# Side-chain changes in a minibinder against adenylate kinase

The target was adenylate kinase from Actinomycetota.

Target sequence: MGRRLLILGPPGAGKGTQATVLCRAIGIPHISTGEMLRDHVARETALGRRAREIMESGDLVPDEIVIGMVEERIGQPDAACGFLLDGFPRTRAQAEALDEVLGDEGLDAVIVVEVAEDELVERILKRGRSDDTEEAVRNRLTVYHSQTAPLIEFYLGRGLVRSVDGVGAIEEVLARIVGVLGA

Starting binder: SMTYSEEFLEFARVFSREAGVSPAEAFLKIGVSEKDFNRLMALAESGDGPEELSRLFKELAAEDADEEVMILEHLHNNYGKEVDRLYRLLMNQ

Backbone model:
């Protein structure tokens, strides 16, 4: 199986930790598009300056700018054998635009880290960083799910979705991810 | 021109207006509990160091950079670009 990957997962699912350990284990770059956008803005690249101007006007950063950043990043030598996208695409429209950049083959797999909502609520409340309530946590999850469902349906229709149970030790979840990728 | 505390209070006011509910109820829609909202408001109104307010809001408002963008898009699409602009200003300081 190829290594042009996307990872999806709700808040509290451990997606970031799993992305880091997966990328280290199979030798591909972890491309966090949110962090990439912040880096471009901070470094005042041409794309970063355009993004900053748009954000300062109160508009969303156009998909074309984010895709330009992704295209630059995946064109680098360390991404030649694959990469893991994290945080983009987030919508069907973004997924369609990404496919145009990736060419005929597109992504090789979309890893969906699944954790039951009650388990996510328990995890988030147990972290103890705030006075979160069950209602506040479930609302955060509602935001995630309302935006992610069409994206998952898009990739499911292409046979790319690989769902993984996100409950367990880091090593157990990593083994499941590697397993669904056919390693 | 505005301080971080002034920007936060403006965000709370505008978000409440556009959501059609109290500021506490508006913040609940993006996963900030009433207790945490009250703490944020107390910091903003007291003037006790905008650095602490900024750090606490960023910790409460999004788990990471990717969730921040997701919430920003949610705010834009549901409550308008004035709300998303103010959220972005607070998260980028």
């Amino acid at each position: 199986m190829g290594r042009r990957l996307l990872i999806l997962g709700p808040p509290g699912a451990g997606k970031g930790t799993q992305a880091t350990v997966l990328c280290r284990a199979i030798g591909i770059p972890h491309i966090s598009t949110g962090e990439m956008l912040r880096d471009h803005v901070a470094r005042e690249t041409a794309l970063g300056r355009r993004a900053r101007e748009i954000m300062e006007s109160g508009d969303l950063v156009p998909d074309e700018i984010v895709i330009g950043m992704v295209e630059e990043r995946i064109g680098q030598p360390d991404a030649a054998c694959g990469f893991l996208l994290d945080g983009f695409p987030r919508t069907r429209a973004q997924a369609e635009a990404l496919d145009e950049v990736l060419g005929d083959e597109g992504l090789d797999a979309v890893i969906v880290v699944e954790v039951a909502e009650d388990e996510l609520v328990e995890r988030i409340l147990k972290r103890g960083r705030s006075d979160d309530t069950e209602e506040a946590v479930r609302n955060r999850l509602t935001v995630y799910h309302s935006q992610t469902a069409p994206l998952i349906e898009f990739y499911l229709g292409r046979g790319l979705v690989r769902s993984v149970d996100g409950v367990g030790a880091i090593e157990e979840v990593l083994a499941r991810i590697v397993g669904v990728l056919g390693a | 021109s505005m301080t971080y505390s002034e920007e936060f209070l403006e965000f709370a006011r505008v978000f409440s207006r556009e959501a059609g509910v109290s500021p506490a109820e508006a913040f609940l829609k993006i996963g900030v509990s009433e207790k945490d909202f009250n703490r944020l408001m107390a910091l903003a109104e007291s003037g006790d160091g905008p650095e602490e307010l900024s750090r606490l809001f960023k910790e409460l408002a999004a788990e990471d950079a990717d969730e921040e963008v997701m919430i920003l898009e949610h705010l834009h699409n549901n409550y308008g670009k004035e709300v998303d602009r103010l959220y972005r200003l607070l998260m980028n300081q």

All structures and binding effects described here were predicted by computer, not measured in a laboratory.

## Helices 5 and 6 and the flanking contacts

According to the prediction, changing binder methionine 70 to leucine and arginine 85 to methionine gave worse binding than the start, which remained the current lead. Met70, on helix 5, had rested against target Tyr144, and Arg85, on helix 6, against target Gly58. The variant could not be placed reliably, and neither change could be singled out.

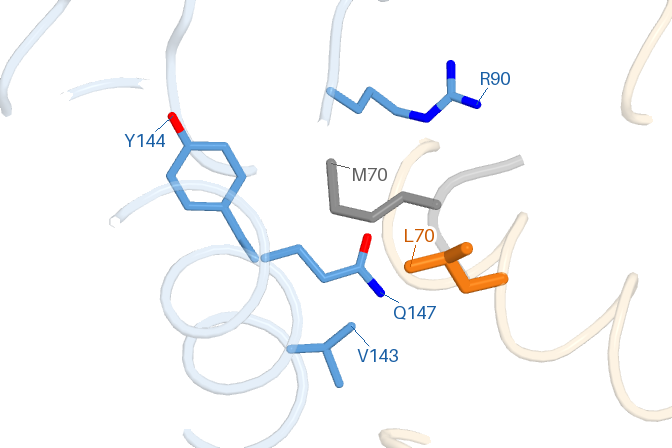
Methionine 70 to leucine on the earlier pose, with the old side chain gray, the new one orange, and target Val143, Tyr144 and Gln147 blue. Only one of the repeated predictions is pictured each time, with dashes for its possible hydrogen bonds; some don't hold up in repeat predictions, and the text doesn't count them.

After changing leucine 72 to tyrosine, the predicted affinity was higher. On helix 5, Leu72 had only grazed target Leu60, whereas the tyrosine packed against it, and binder Met70 gained contact with target Val143. The larger ring probably reached the hydrophobic leucine more easily. This variant became the current lead.

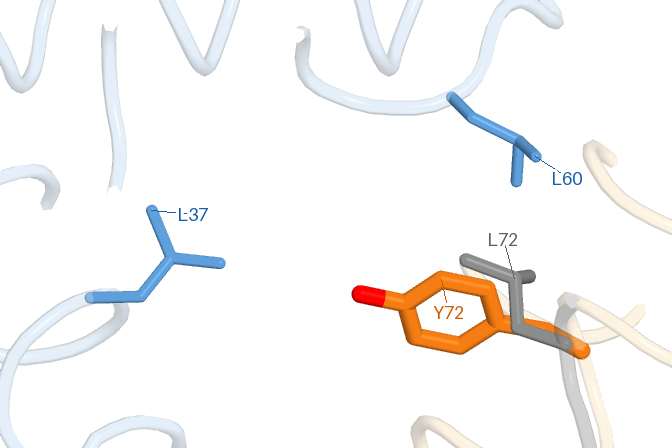
Leucine 72 to tyrosine, with target Leu37 and Leu60.

Changing aspartate 36 to alanine and arginine 88 to tyrosine appeared to improve modelled binding greatly, and both were carried forward. On helix 3, Ala36 still touched target Asp131, giving up a hydrogen bond but removing a negative charge beside target Asp131 and Asp132. On helix 6, Tyr88 lost arginine's hydrogen bond to the target Asp59 backbone but covered target Glu56 as well as Met55. Reduced repulsion, broader packing or both could have helped.

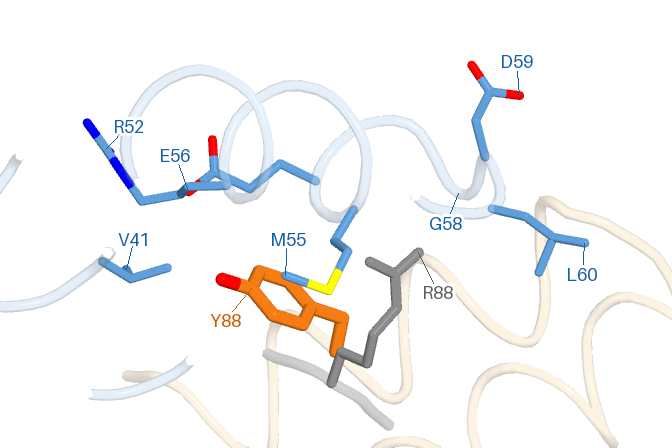
Arginine 88 to tyrosine, with target Met55, Glu56 and Asp59.

Changing glutamate 63 to threonine and histidine 76 to tyrosine yielded a binder expected to grip far less firmly than the current lead. The binder's loop residue Glu63 had formed salt bridges with target Arg127 and Arg140, while His76 had touched target Leu60 and hydrogen-bonded to the Gly58 backbone. No dependable complex emerged, though losing the acid was one plausible cause.

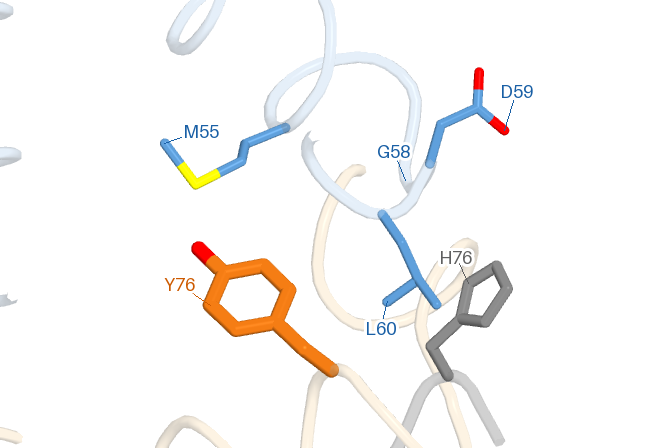
Histidine 76 to tyrosine on the earlier pose, with target Gly58 and Leu60.

Changing serine 33 to isoleucine and arginine 85 to serine probably impaired binding severely, the prediction indicated. Binder Ser33, in a loop, had hydrogen-bonded to the target Asp131 backbone, and Arg85 had lain along target Glu56, Ser57 and Gly58. Isoleucine lacks a hydroxyl and serine lacks arginine's reach, but the variant's placement was too uncertain to confirm either explanation.

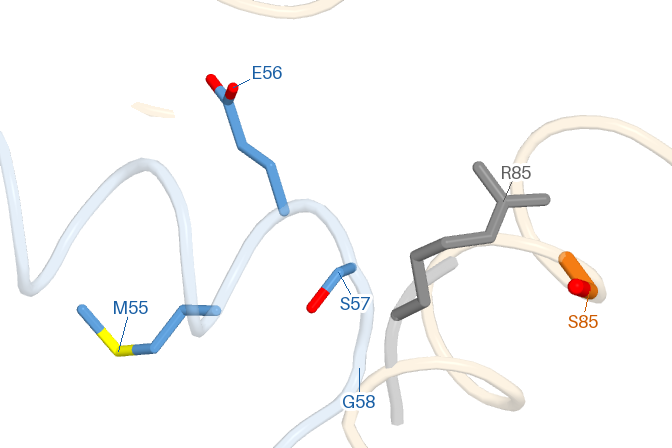
Arginine 85 to serine on the earlier pose, with target Glu56, Ser57 and Gly58.

According to the prediction, the tyrosine 72 to arginine variant bound far worse. In the current lead, Tyr72 packed against target Met55, Gly58, Asp59 and Leu60 and hydrogen-bonded to the Met55 and Asp59 backbones. Arginine kept only the Met55 packing and the Asp59 bond, suggesting that a flexible, charged chain could not replace the broad ring.

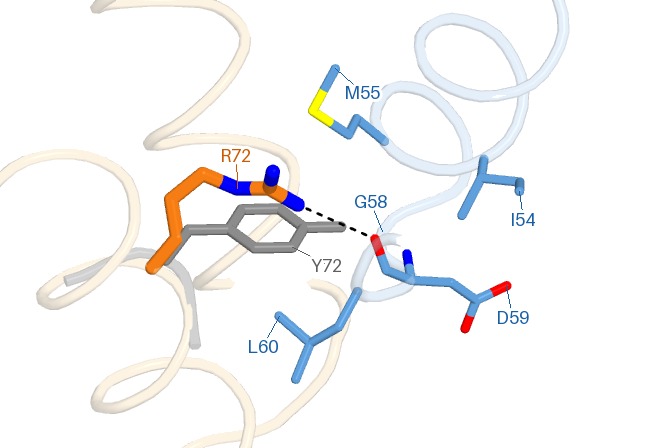
Tyrosine 72 to arginine, with target Met55, Gly58, Asp59 and Leu60.

After changing methionine 70 to tryptophan and tyrosine 72 to methionine, the computed affinity was much lower. Binder Met70 had fitted against target Val143, Tyr144 and Gln147, where tryptophan may have been too bulky, while Met72 lacked tyrosine's ring and hydroxyl. Without a trustworthy arrangement of the chains, both explanations remained tentative.

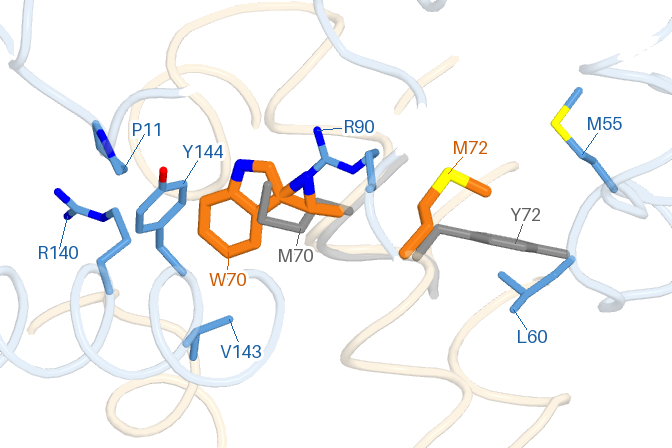
Methionine 70 to tryptophan and tyrosine 72 to methionine, with target Met55, Leu60, Val143 and Tyr144.

Changing glycine 31 to valine and alanine 36 to arginine appeared to weaken predicted binding sharply. Binder Gly31 had skimmed target Ala136, Asn139 and Arg140, and Ala36 had touched target Asp131. Arginine might seem suited to that acid, but added bulk at either position could have disturbed the fit. The new contacts were unresolved.

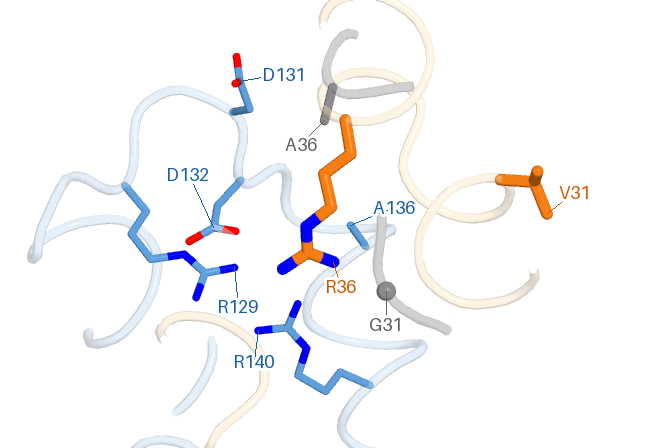
Glycine 31 to valine and alanine 36 to arginine on the earlier pose, with target Asp131, Ala136 and Arg140.

Changing glutamate 73 to tyrosine and arginine 85 to phenylalanine yielded a binder predicted to hold far less firmly. On helix 5, Glu73 had touched target Leu60 and paired with target Arg90, a salt bridge tyrosine cannot make. Binder Arg85 had lined target residues 56 to 58. The model found no convincing placement for this aromatic pair.

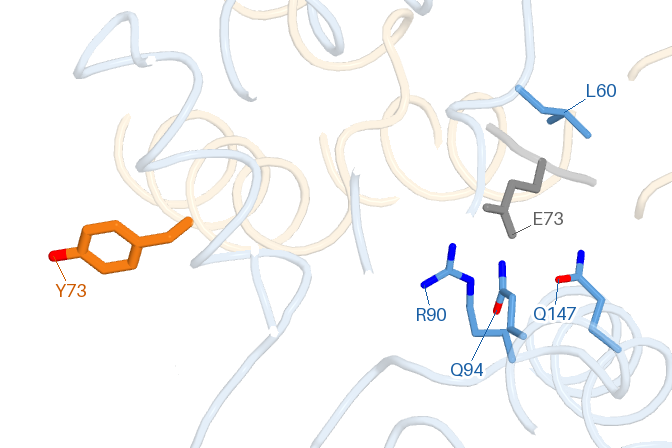
Glutamate 73 to tyrosine on the earlier pose, with target Leu60 and Arg90.

Changing lysine 81 to leucine probably impaired binding greatly, judging by the model. On helix 6, Lys81 had touched target Gly58 and formed a salt bridge with target Asp59, whereas leucine found no lasting partner. Binder Ala65 also lost its packing on target Gly34 and Glu35. A hydrophobic side chain may have been unsuitable beside this polar loop.

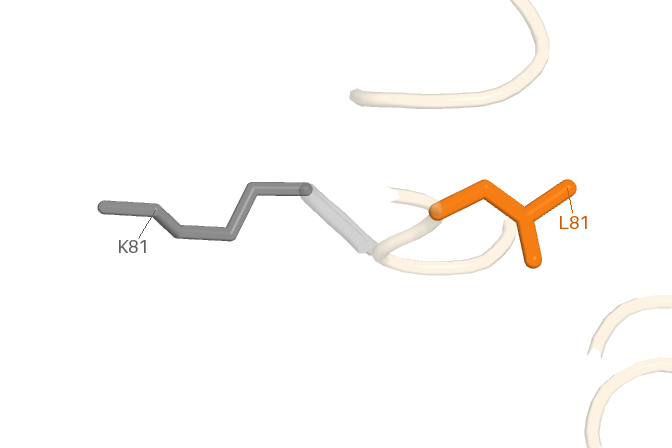
Lysine 81 to leucine, with the old binder laid onto the new pose and no target residue near enough to draw.

## Helices 4 and 5 and their surroundings

According to the prediction, changing glutamate 59 to glutamine and glutamate 73 to tyrosine gave far worse binding than the current lead. Binder Glu59, on helix 4, had hydrogen-bonded through its backbone to target Arg129, and Glu73 had paired with target Arg90. Both changes removed negative charge near arginines, a possible cause, although the complex could not be modelled reliably.

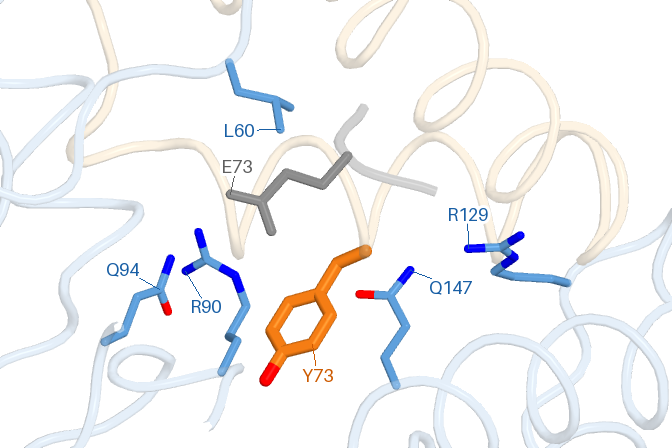
Glutamate 73 to tyrosine on the earlier pose, with target Leu60, Arg90 and Arg129.

After changing serine 33 to tyrosine and aspartate 66 to histidine, the expected affinity was far lower. On helix 5, Asp66 had hydrogen-bonded to target Ser32 and the Gly34 backbone, despite lying near target Asp86. Binder Ser33 had bonded to the target Asp131 backbone. Rings may have crowded these close polar contacts, but their positions remained uncertain.

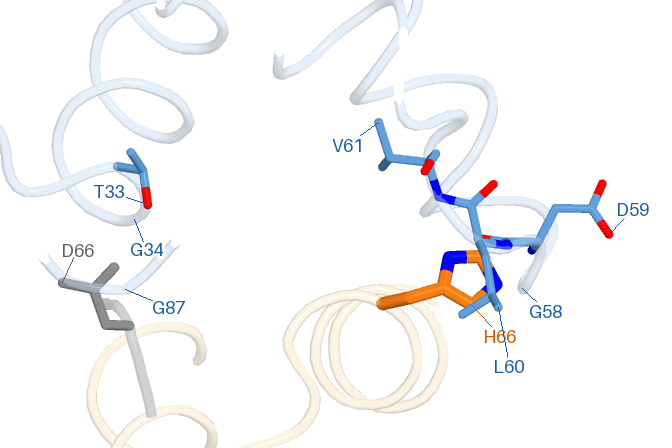
Aspartate 66 to histidine on the earlier pose, with target Thr33, Gly34 and Gly87.

Changing valine 69 to aspartate appeared to impair computed binding badly. Like valine, this helix 5 aspartate touched target Arg90, and it added a salt bridge with target Arg38. However, binder Asp66 lost its bond to target Ser32, and binder Tyr72 and Asp84 lost their packing on target Gly58. Partly burying a charge probably cost more than the bridge returned.

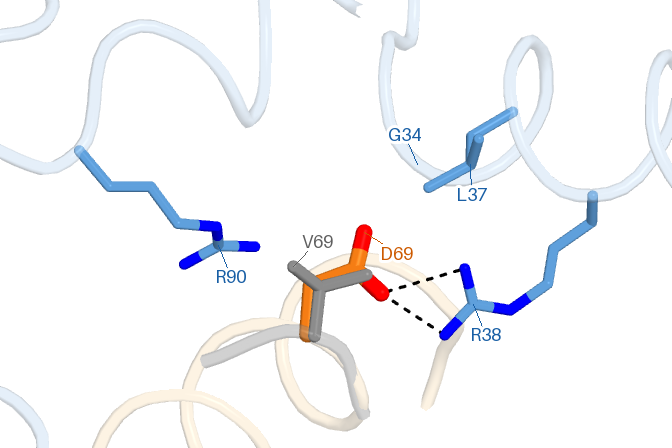
Valine 69 to aspartate, with target Leu37, Arg38 and Arg90.

Changing leucine 60 to tyrosine and tyrosine 88 to serine yielded a binder with a much weaker predicted grip. Binder Tyr60, on helix 4, kept the backbone bond to target Arg140 and added packing and a hydrogen bond with target Asp131. Binder Ser88 touched target Gly58 instead of Met55 and Glu56. Losing that ring may have outweighed the gains, though neither change was tested alone.

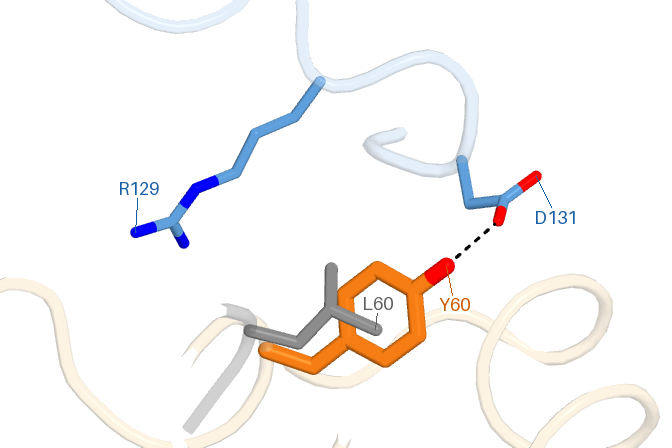
Binder leucine 60 to tyrosine, with target Arg129 and Asp131.

Changing glutamate 59 to glutamine alone probably impaired binding severely, as modelled. No reliable complex emerged, and the old contacts did not explain why: Glu59 had bonded to target Arg129 through its backbone, which glutamine shares. This change could by itself have accounted for the earlier loss alongside Tyr73.

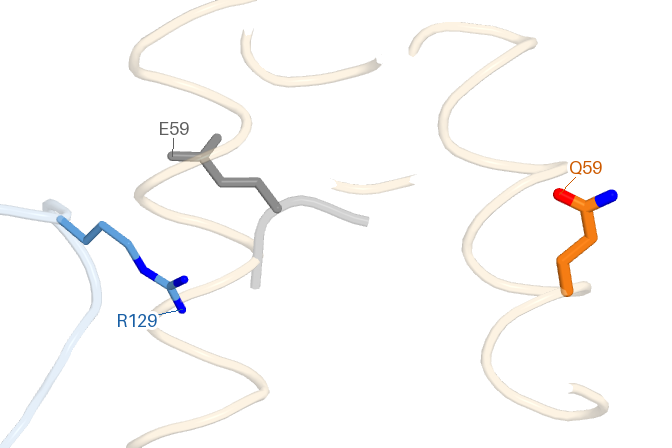
Glutamate 59 to glutamine on the earlier pose, with target Arg129.

According to the prediction, changing valine 69 to leucine and aspartate 84 to alanine gave better binding, making this variant the current lead. Where Val69 had touched target Arg90, Leu69 reached target Leu37 and Met55, plausibly a better hydrophobic match. On helix 6, Ala84 only brushed target Gly58, which aspartate had packed against. Binder Asp66 and Tyr72 gained hydrogen bonds to target Thr33 and the Gly58 backbone, respectively. The credit belonged to the pair.

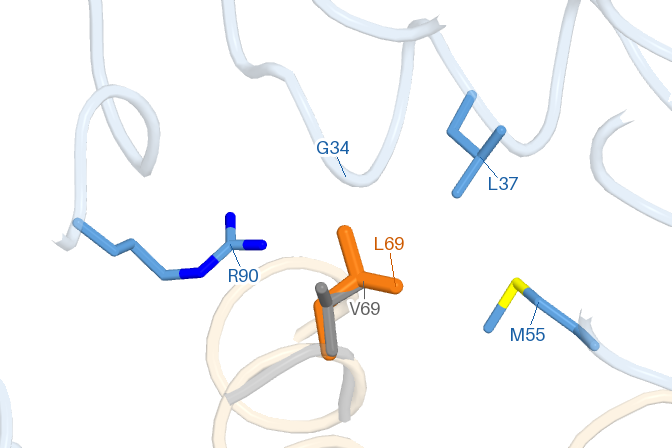
Valine 69 to leucine, with target Leu37, Met55 and Arg90.

## Helix 2, helix 6 and the start of helix 5

After changing isoleucine 30 to aspartate and tyrosine 88 to histidine, the predicted affinity was far below the current lead's. His88 still packed against target Met55 and Glu56, but Asp30, on helix 2, lost isoleucine's faint contact with target Arg140. Nearby, binder Leu28 let go of target Glu135 and Asn139, and Ser33 lost its bond to target Asp131. The new charge may have unsettled this flank.

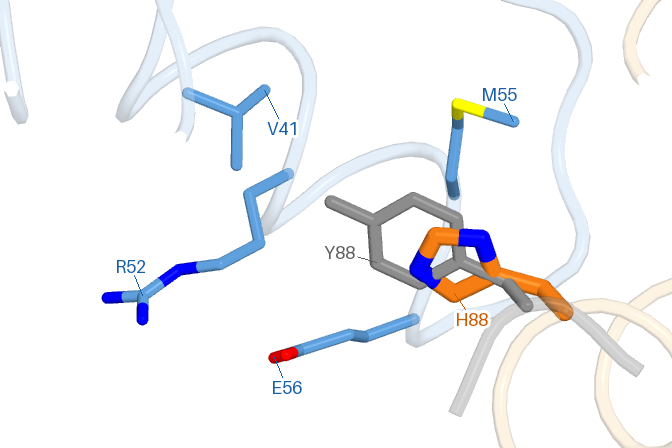
Tyrosine 88 to histidine, with target Met55 and Glu56.

Changing alanine 65 to proline and lysine 81 to serine appeared to leave modelled binding about the same, so neither was kept. Pro65 preserved alanine's contacts with target Gly34, Glu35 and Arg38, consistent with proline suiting a helix start. Ser81 still touched target Gly58 but lost the salt bridge to target Asp59. That bridge seemed dispensable here, so its loss may not fully explain the Leu81 result.

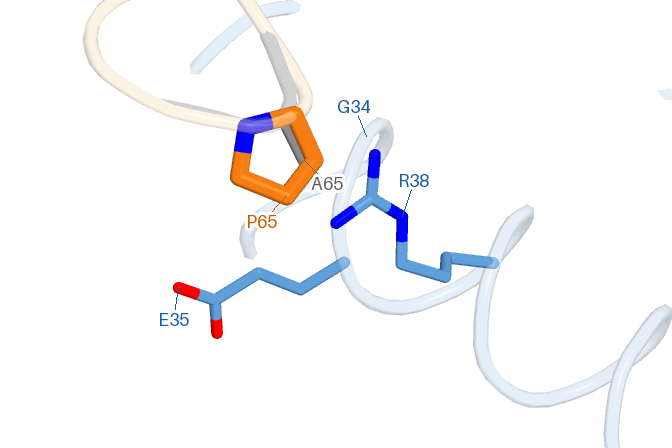
Alanine 65 to proline, with target Gly34, Glu35 and Arg38.

## The whole interface

The best design carried Ala36, Leu69, Tyr72, Ala84 and Tyr88. It was predicted to bind far better than the start, with a confidently modelled interface.

Final binder: SMTYSEEFLEFARVFSREAGVSPAEAFLKIGVSEKAFNRLMALAESGDGPEELSRLFKELAAEDADEELMIYEHLHNNYGKEVARLYYLLMNQ

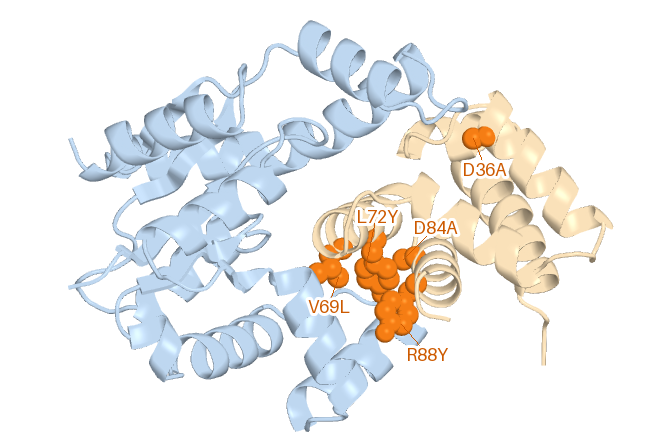
The final complex, with the target pale blue, the binder pale orange and side chains differing from the start as orange spheres.

The predictions favored an interface carried by binder helices 5 and 6. Tyr72 had the clearest support, laying its ring across target Met55 and the Gly58 to Leu60 loop while hydrogen-bonding to their backbone. Hydrophobic Leu69, aromatic Tyr88 and small, neutral residues at 36 and 84 were also favored, though only in pairs. Around these, binder Met70 lay against target Val143 and Tyr144, Ser33 and Asp66 supplied hydrogen bonds, and binder glutamates 63, 67, 68 and 73 paired with target arginines.

Single changes argued against arginine at binder position 72, aspartate at 69, leucine at 81 and glutamine at 59. Paired changes cautioned, less specifically, against added bulk at 31, 33, 36, 66 and 70, an acid at 30, and removing the acids at 63 and 73.